Engineer: The target is a Sortilin N-terminal domain-containing protein from a marine sediment metagenome: MGYSQTAIPKHFNGTANTTPADVDFSNVSGSILIHNTGVTEDLLVSLDGGANFKTIPSENVLGYDDINLKKVVVKTSTGTTTYEIIITVDE

The starting nanobody, numbered sequentially along its chain, is: QVQLVESGGGLVQAEGSLRLSCLVSGDTFSIAYLGWYRQAPGKQREFVARILLSGTTEYADSVRGRFTISKDNSKKTLYLQMGSLQPEDTAVYYCRLAYEGDYWGQGTQVTVSS

Predicted complex (target, then binder):
Amino acid sequence: MGYSQTAIPKHFNGTANTTPADVDFSNVSGSILIHNTGVTEDLLVSLDGGANFKTIPSENVLGYDDINLKKVVVKTSTGTTTYEIIITVDE
Amino acid sequence: QVQLVESGGGLVQAEGSLRLSCLVSGDTFSIAYLGWYRQAPGKQREFVARILLSGTTEYADSVRGRFTISKDNSKKTLYLQMGSLQPEDTAVYYCRLAYEGDYWGQGTQVTVSS
Repeated sequence: MGYSQTAIPKHFNGTANTTPADVDFSNVSGSILIHNTGVTEDLLVSLDGGANFKTIPSENVLGYDDINLKKVVVKTSTGTTTYEIIITVDE
Repeated sequence: QVQLVESGGGLVQAEGSLRLSCLVSGDTFSIAYLGWYRQAPGKQREFVARILLSGTTEYADSVRGRFTISKDNSKKTLYLQMGSLQPEDTAVYYCRLAYEGDYWGQGTQVTVSS
């Protein structure tokens, strides 16, 4: 017999360029924070496997609650940018 | 509505110290981008320091080693400890919060006399 698992944040970071790239994580139900840590270029993020992208301007953060995802896709329109992603898993 | 209010600016002699504070209203403080910027007369606003979501701090080269950024989530307050101040640090200092939107404080004047 176990106890309910406490929500544990998972952290990811990397560099995005114009080639779409997967950021894979275990299937999670919870919330996600996506931070474009670059100072110049927009970060584009897809929660639907690369079909549609949301734009996160440089130095800005976008969050989603109530997600059930295995990955997100990241890219830029031009150049490169760095990013952080923090995932909090719900029970 | 997010509001940012800077305080702690003033007149200080060269080699002196000041601590700036930025009190933030609203509930995004702990999960937002937070940074300090400054604008000297006749110049563009420039980056000074920031805290990443990971807690990592980053600084402009001109202030590294002299300034320290920190925050207190329970007080929703962002700080900038400024040491070894020089006349070229004279500027209006702004705090910034970015989470979906982009929010700036009104600024606080720092004047460093020689």

Analyst: All structures and binding effects here are predicted by computation rather than measured.

Engineer: Is Y99L, in the binder's CDR3, likely to harm binding?

Analyst: Yes, likely harmful. Tyr99 rests against the target's Leu33, Val61 and Gly63, while the leucine variant has no reliable pose. A flat ring may cover that patch better than a branched chain.

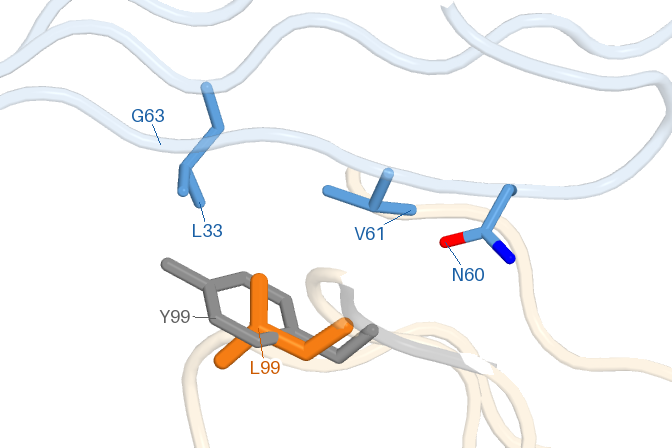
Y99L, with the old side chain gray, the new one orange, and target Leu33, Val61 and Gly63 blue. Only one of the repeated predictions is pictured each time, with dashes for its possible hydrogen bonds; the text goes by what most predictions agree on, which may be fewer bonds.

Engineer: Would L53F with Y99V hurt how this binder sticks?

Analyst: Yes, it's predicted to hurt badly. Leu53 in CDR2 nestles among target Leu33, His35 and Ile86. Phenylalanine may crowd that spot while valine removes the ring at 99, but the variant cannot be placed confidently.

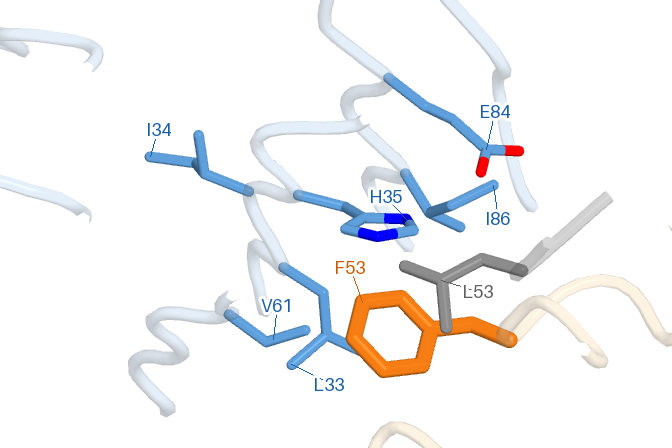
L53F beside target Leu33, His35 and Ile86.

Engineer: Is I31L, in CDR1, likely to gain or lose affinity?

Analyst: Likely to lose affinity. Ile31 touches target Leu33. Leucine is similarly hydrophobic, and with its pose uncertain, the contacts don't explain the loss.

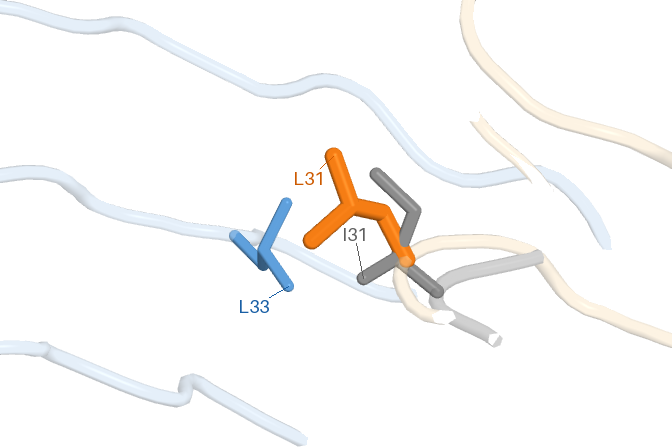
I31L beside target Leu33.

Engineer: Estimate whether combining T28I, I31R and E100Q improves, impairs or maintains binding.

Analyst: Likely improves, and this becomes the reference, the design later swaps build on. Arg31 keeps the contact with target Leu33 and adds a salt bridge to Asp65. Gln100 retains target Val61 and Leu62, trading a hydrogen bond to Asn60 for one to Gly63's backbone. Binder Arg96 also gains a bond to target Glu59's backbone. Position 28 makes no lasting contact either way. More positive charge may suit this acidic surface, though no swap is isolated.

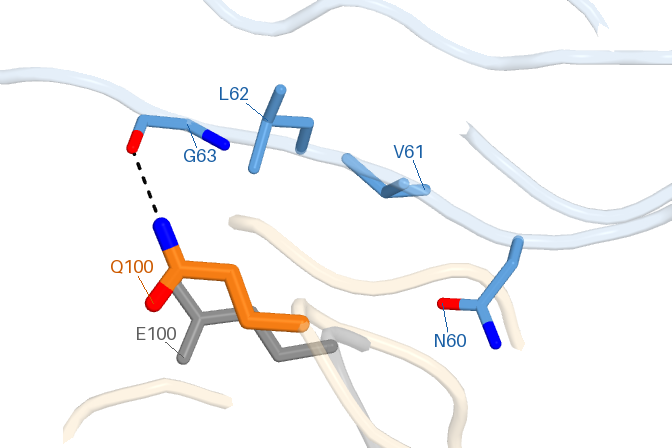
E100Q alongside target Asn60, Val61, Leu62 and Gly63.

Engineer: Suppose someone swaps in R31K, S54H and D102S. Is that an upgrade?

Analyst: No, a large predicted downgrade, with no dependable pose. Lysine may reach target Asp65 less well than arginine, and histidine may disrupt Ser54's hydrogen bonds to target Glu84. Binder Asp102 only grazes target Asn60.

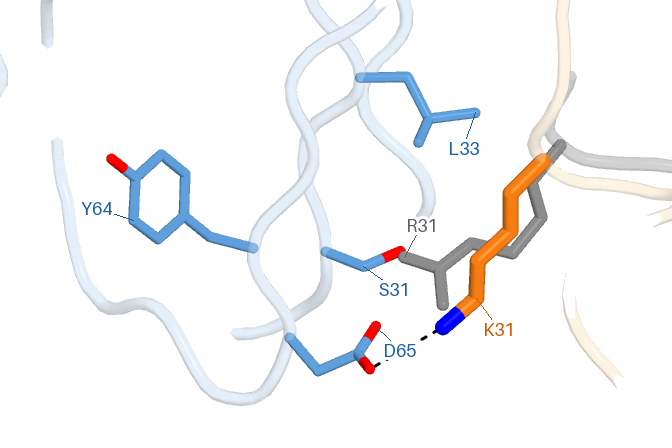
R31K near target Leu33 and Asp65.

Engineer: Are L52S and Y99W together likely to be harmful?

Analyst: Yes, likely very harmful. Leu52 only brushes target His35, Thr37 and Glu84, while Tyr99 lies on target Val61 and Gly63. Tryptophan may be too large there, although no trustworthy pose shows this.

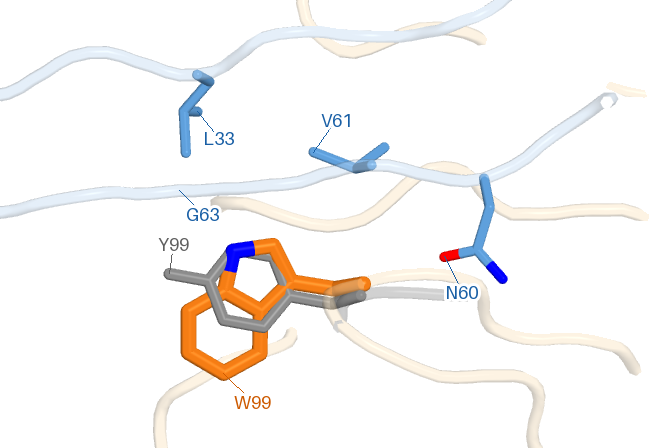
Y99W overlaid on the earlier pose, near target Val61 and Gly63.

Engineer: Would L52I, S54N and G101E hurt binding?

Analyst: Yes, they're predicted to hurt greatly. Ser54 bonds to target Glu84, and Gly101's backbone to target Asn60. Larger side chains could upset both, but the new arrangement is unresolved.

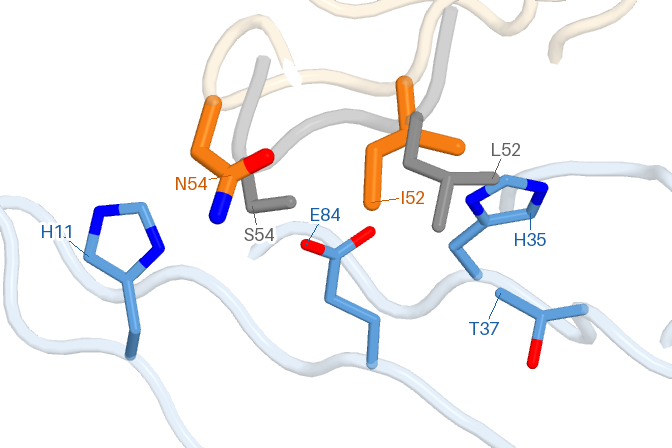
S54N and L52I overlaid on the earlier pose, near target His35, Thr37 and Glu84.

Engineer: Assess whether R31I, Y33S and A98P together gain or lose affinity.

Analyst: Likely to lose a great deal, leaving no clear pose. Isoleucine cannot form the salt bridge to target Asp65, and serine removes a ring lying against target His35 and Glu59. Proline may distort CDR3 where Ala98 meets target Asn60.

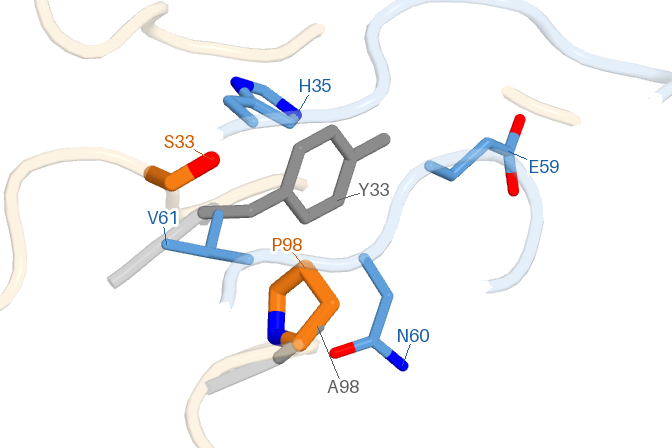
A98P and Y33S near target His35, Glu59 and Asn60.

Engineer: Does A98V with G101A improve, impair or maintain binding?

Analyst: Likely impairs it severely. Both small binder residues contact target Asn60. The variant's placement is uncertain, but this stretch of CDR3 may have little room for extra carbons.

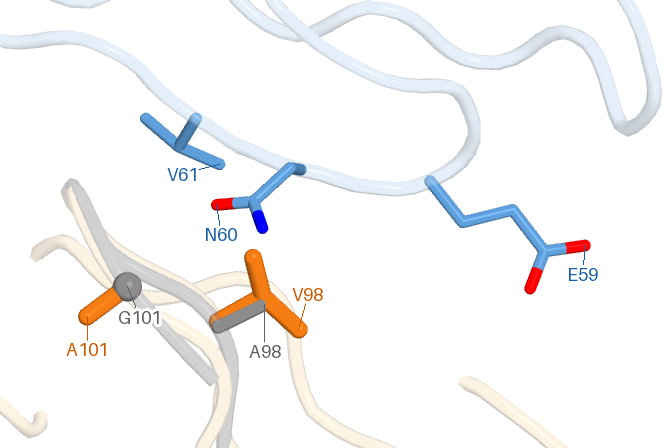
A98V and G101A overlaid on the earlier pose, near target Asn60.

Engineer: Suppose the next round brings Y99F and Q100G. An upgrade?

Analyst: Yes, a predicted upgrade, and both enter the reference. Phe99 keeps target Val61 and Gly63 and adds Leu33. Gly100 gives up side-chain contacts with target Leu62 and Gly63 but keeps the backbone pairing with Val61. Both new residues bond through their backbones to target Asn60, as binder Gly101 stops doing so, and binder Leu53 gains packing against target Glu84. The loop may settle better along the strand, through either swap or both.

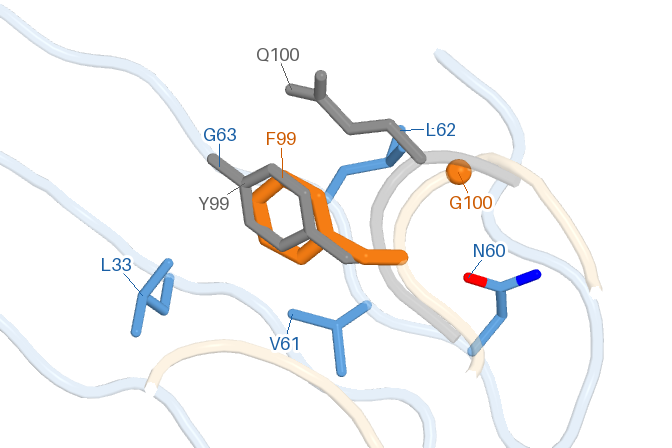
Y99F and Q100G against target Leu33 and Asn60 through Gly63.

Engineer: Is Y33A, in CDR1, likely to be harmful?

Analyst: No, likely beneficial, so it joins the reference. Tyr33 leans on target Glu59, whereas Ala33 touches target His35. Binder Gly101 regains its bond to target Asn60, and binder Phe99 leaves target Leu33. Removing the ring may let the surrounding loops fit more comfortably.

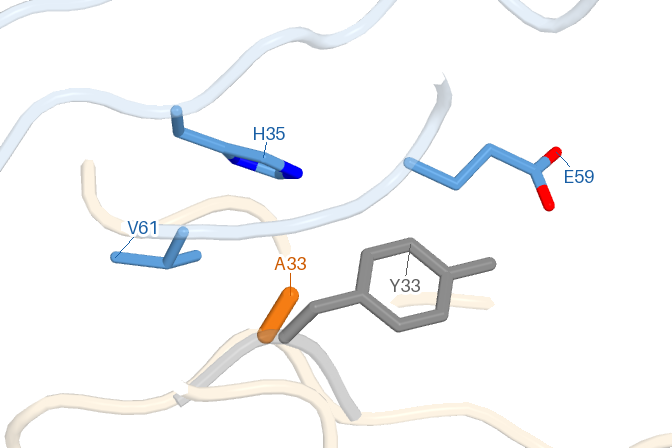
Y33A near target His35 and Glu59.

Engineer: Would A33R, R96Q and F99L hurt how it sticks?

Analyst: Yes, they're predicted to hurt badly, and no convincing pose emerges. Glutamine cannot replace Arg96's salt bridge to target Glu59. Arginine also puts bulk beside target His35, and leucine removes the ring over target Val61 and Gly63. Any of these could contribute.

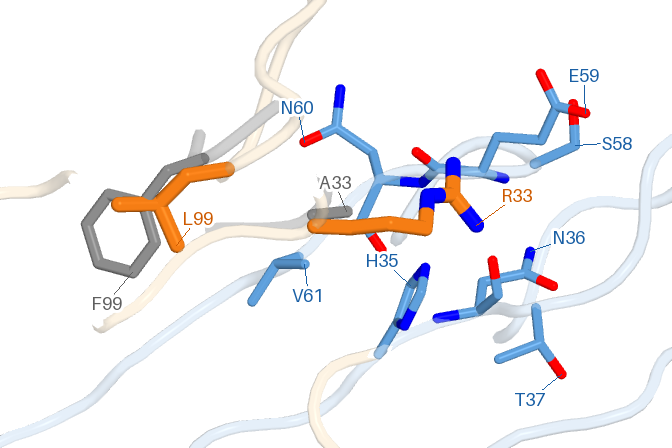
F99L and A33R overlaid on the earlier pose, near target His35, Glu59 and Val61.

Engineer: Is R50T with L53H likely to gain or lose affinity?

Analyst: Likely to lose heavily. Arg50 in CDR2 bonds to the backbone of target Thr37, and Leu53 contacts target Leu33, His35, Val61, Glu84 and Ile86. The new contacts are unclear, but threonine may be too short, and histidine too polar for that largely hydrophobic patch.

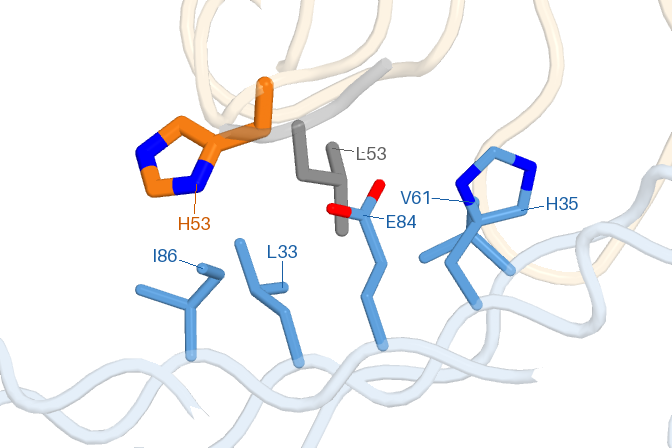
L53H overlaid on the earlier pose, among target Leu33, His35, Val61 and Ile86.

Engineer: Estimate whether G100Q improves, impairs or maintains binding.

Analyst: Likely maintains, so the reference keeps glycine. Glutamine preserves the backbone bonds to target Asn60 and Val61 and adds contacts with Leu62 and Gly63. Binder Leu52 gains contact with target Thr37, while binder Arg96 loses its bond to target Glu59's backbone. The extra contacts bring no evident benefit, suggesting the backbone does the main work at 100.

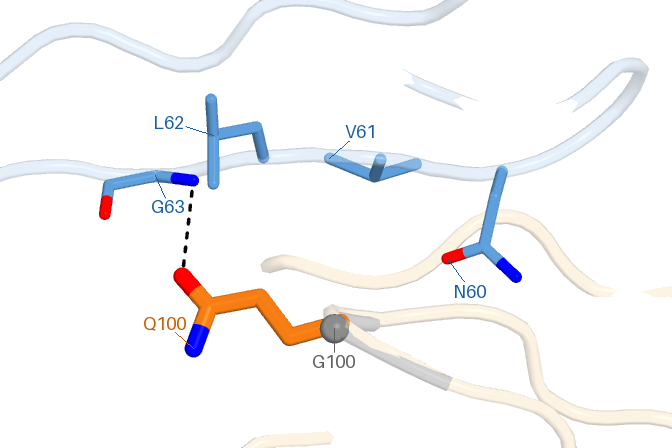
G100Q alongside target Asn60, Val61, Leu62 and Gly63.

Engineer: Suppose someone swaps in R31F, R50K and R96H. Would that be an upgrade?

Analyst: No, a steep predicted downgrade, without a reliable pose. These arginines engage target Asp65, Thr37 and Glu59, respectively. Losing two salt bridges is a plausible cause, though lysine's shorter reach may matter too.

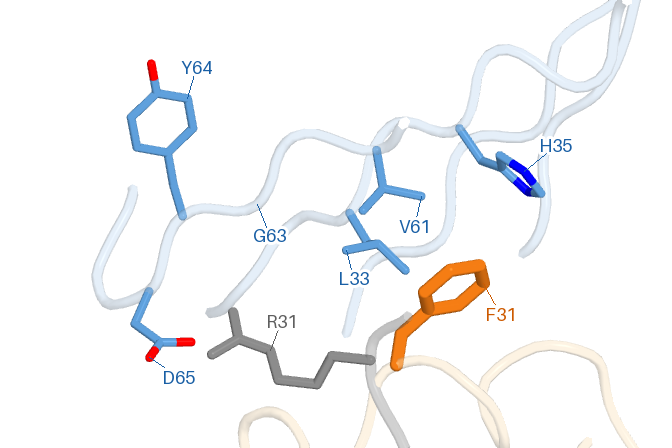
R31F near target Leu33 and Asp65.

Engineer: Is R31I with A98P likely to harm binding?

Analyst: Yes, likely very harmful, and the pose is uncertain. Isoleucine forfeits the charge pairing with target Asp65, and proline constrains the backbone beside target Asn60. Their separate effects remain unknown.

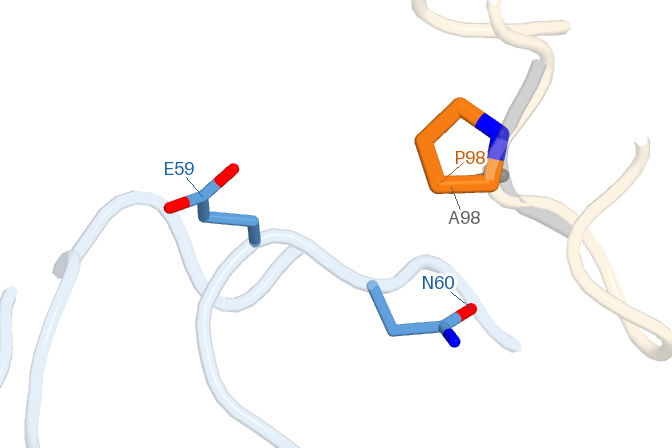
A98P beside target Glu59 and Asn60.

Engineer: Which design comes out best overall?

Analyst: The reference carrying T28I, I31R, Y33A, Y99F and E100G. Its interface is modelled confidently, and it is predicted to bind far better than the start: QVQLVESGGGLVQAEGSLRLSCLVSGDIFSRAALGWYRQAPGKQREFVARILLSGTTEYADSVRGRFTISKDNSKKTLYLQMGSLQPEDTAVYYCRLAFGGDYWGQGTQVTVSS

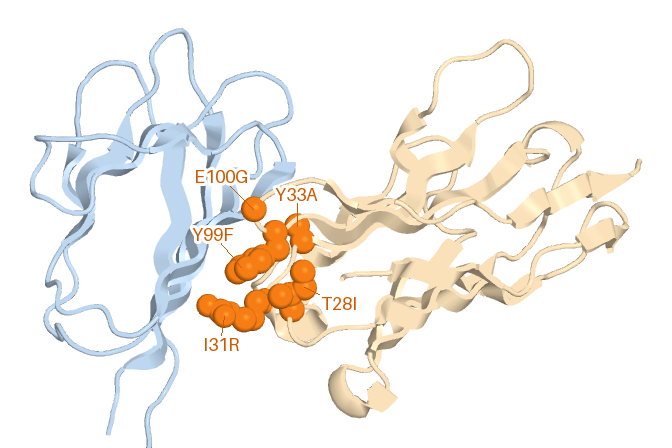
The final complex, with the target pale blue, the binder pale orange and side chains that differ from the start as orange spheres.

Engineer: What does this target want from a binder?

Analyst: The predictions favor arginines at binder positions 31 and 96, paired with target Asp65 and Glu59, and another at 50 reaching target Thr37. They favor leucine at 53 on the hydrophobic patch and a small hydrogen-bonding serine at 54 beside target Glu84. The binder's framework Tyr37 also bonds to target Glu59, though no swap tests it.

Along the target strand from Asn60 to Gly63, they favor phenylalanine at binder position 99, small residues at 98 and 101, and backbone hydrogen bonds from 100, where glycine and glutamine serve about equally. At 33, alanine is preferred to tyrosine.

They argue against losing the arginines, replacing the ring at 99 with an aliphatic chain, enlarging 53, 54, 98 or 101, and placing proline at 98. Most of those cautions rest on combined swaps, so they are less certain for any single position.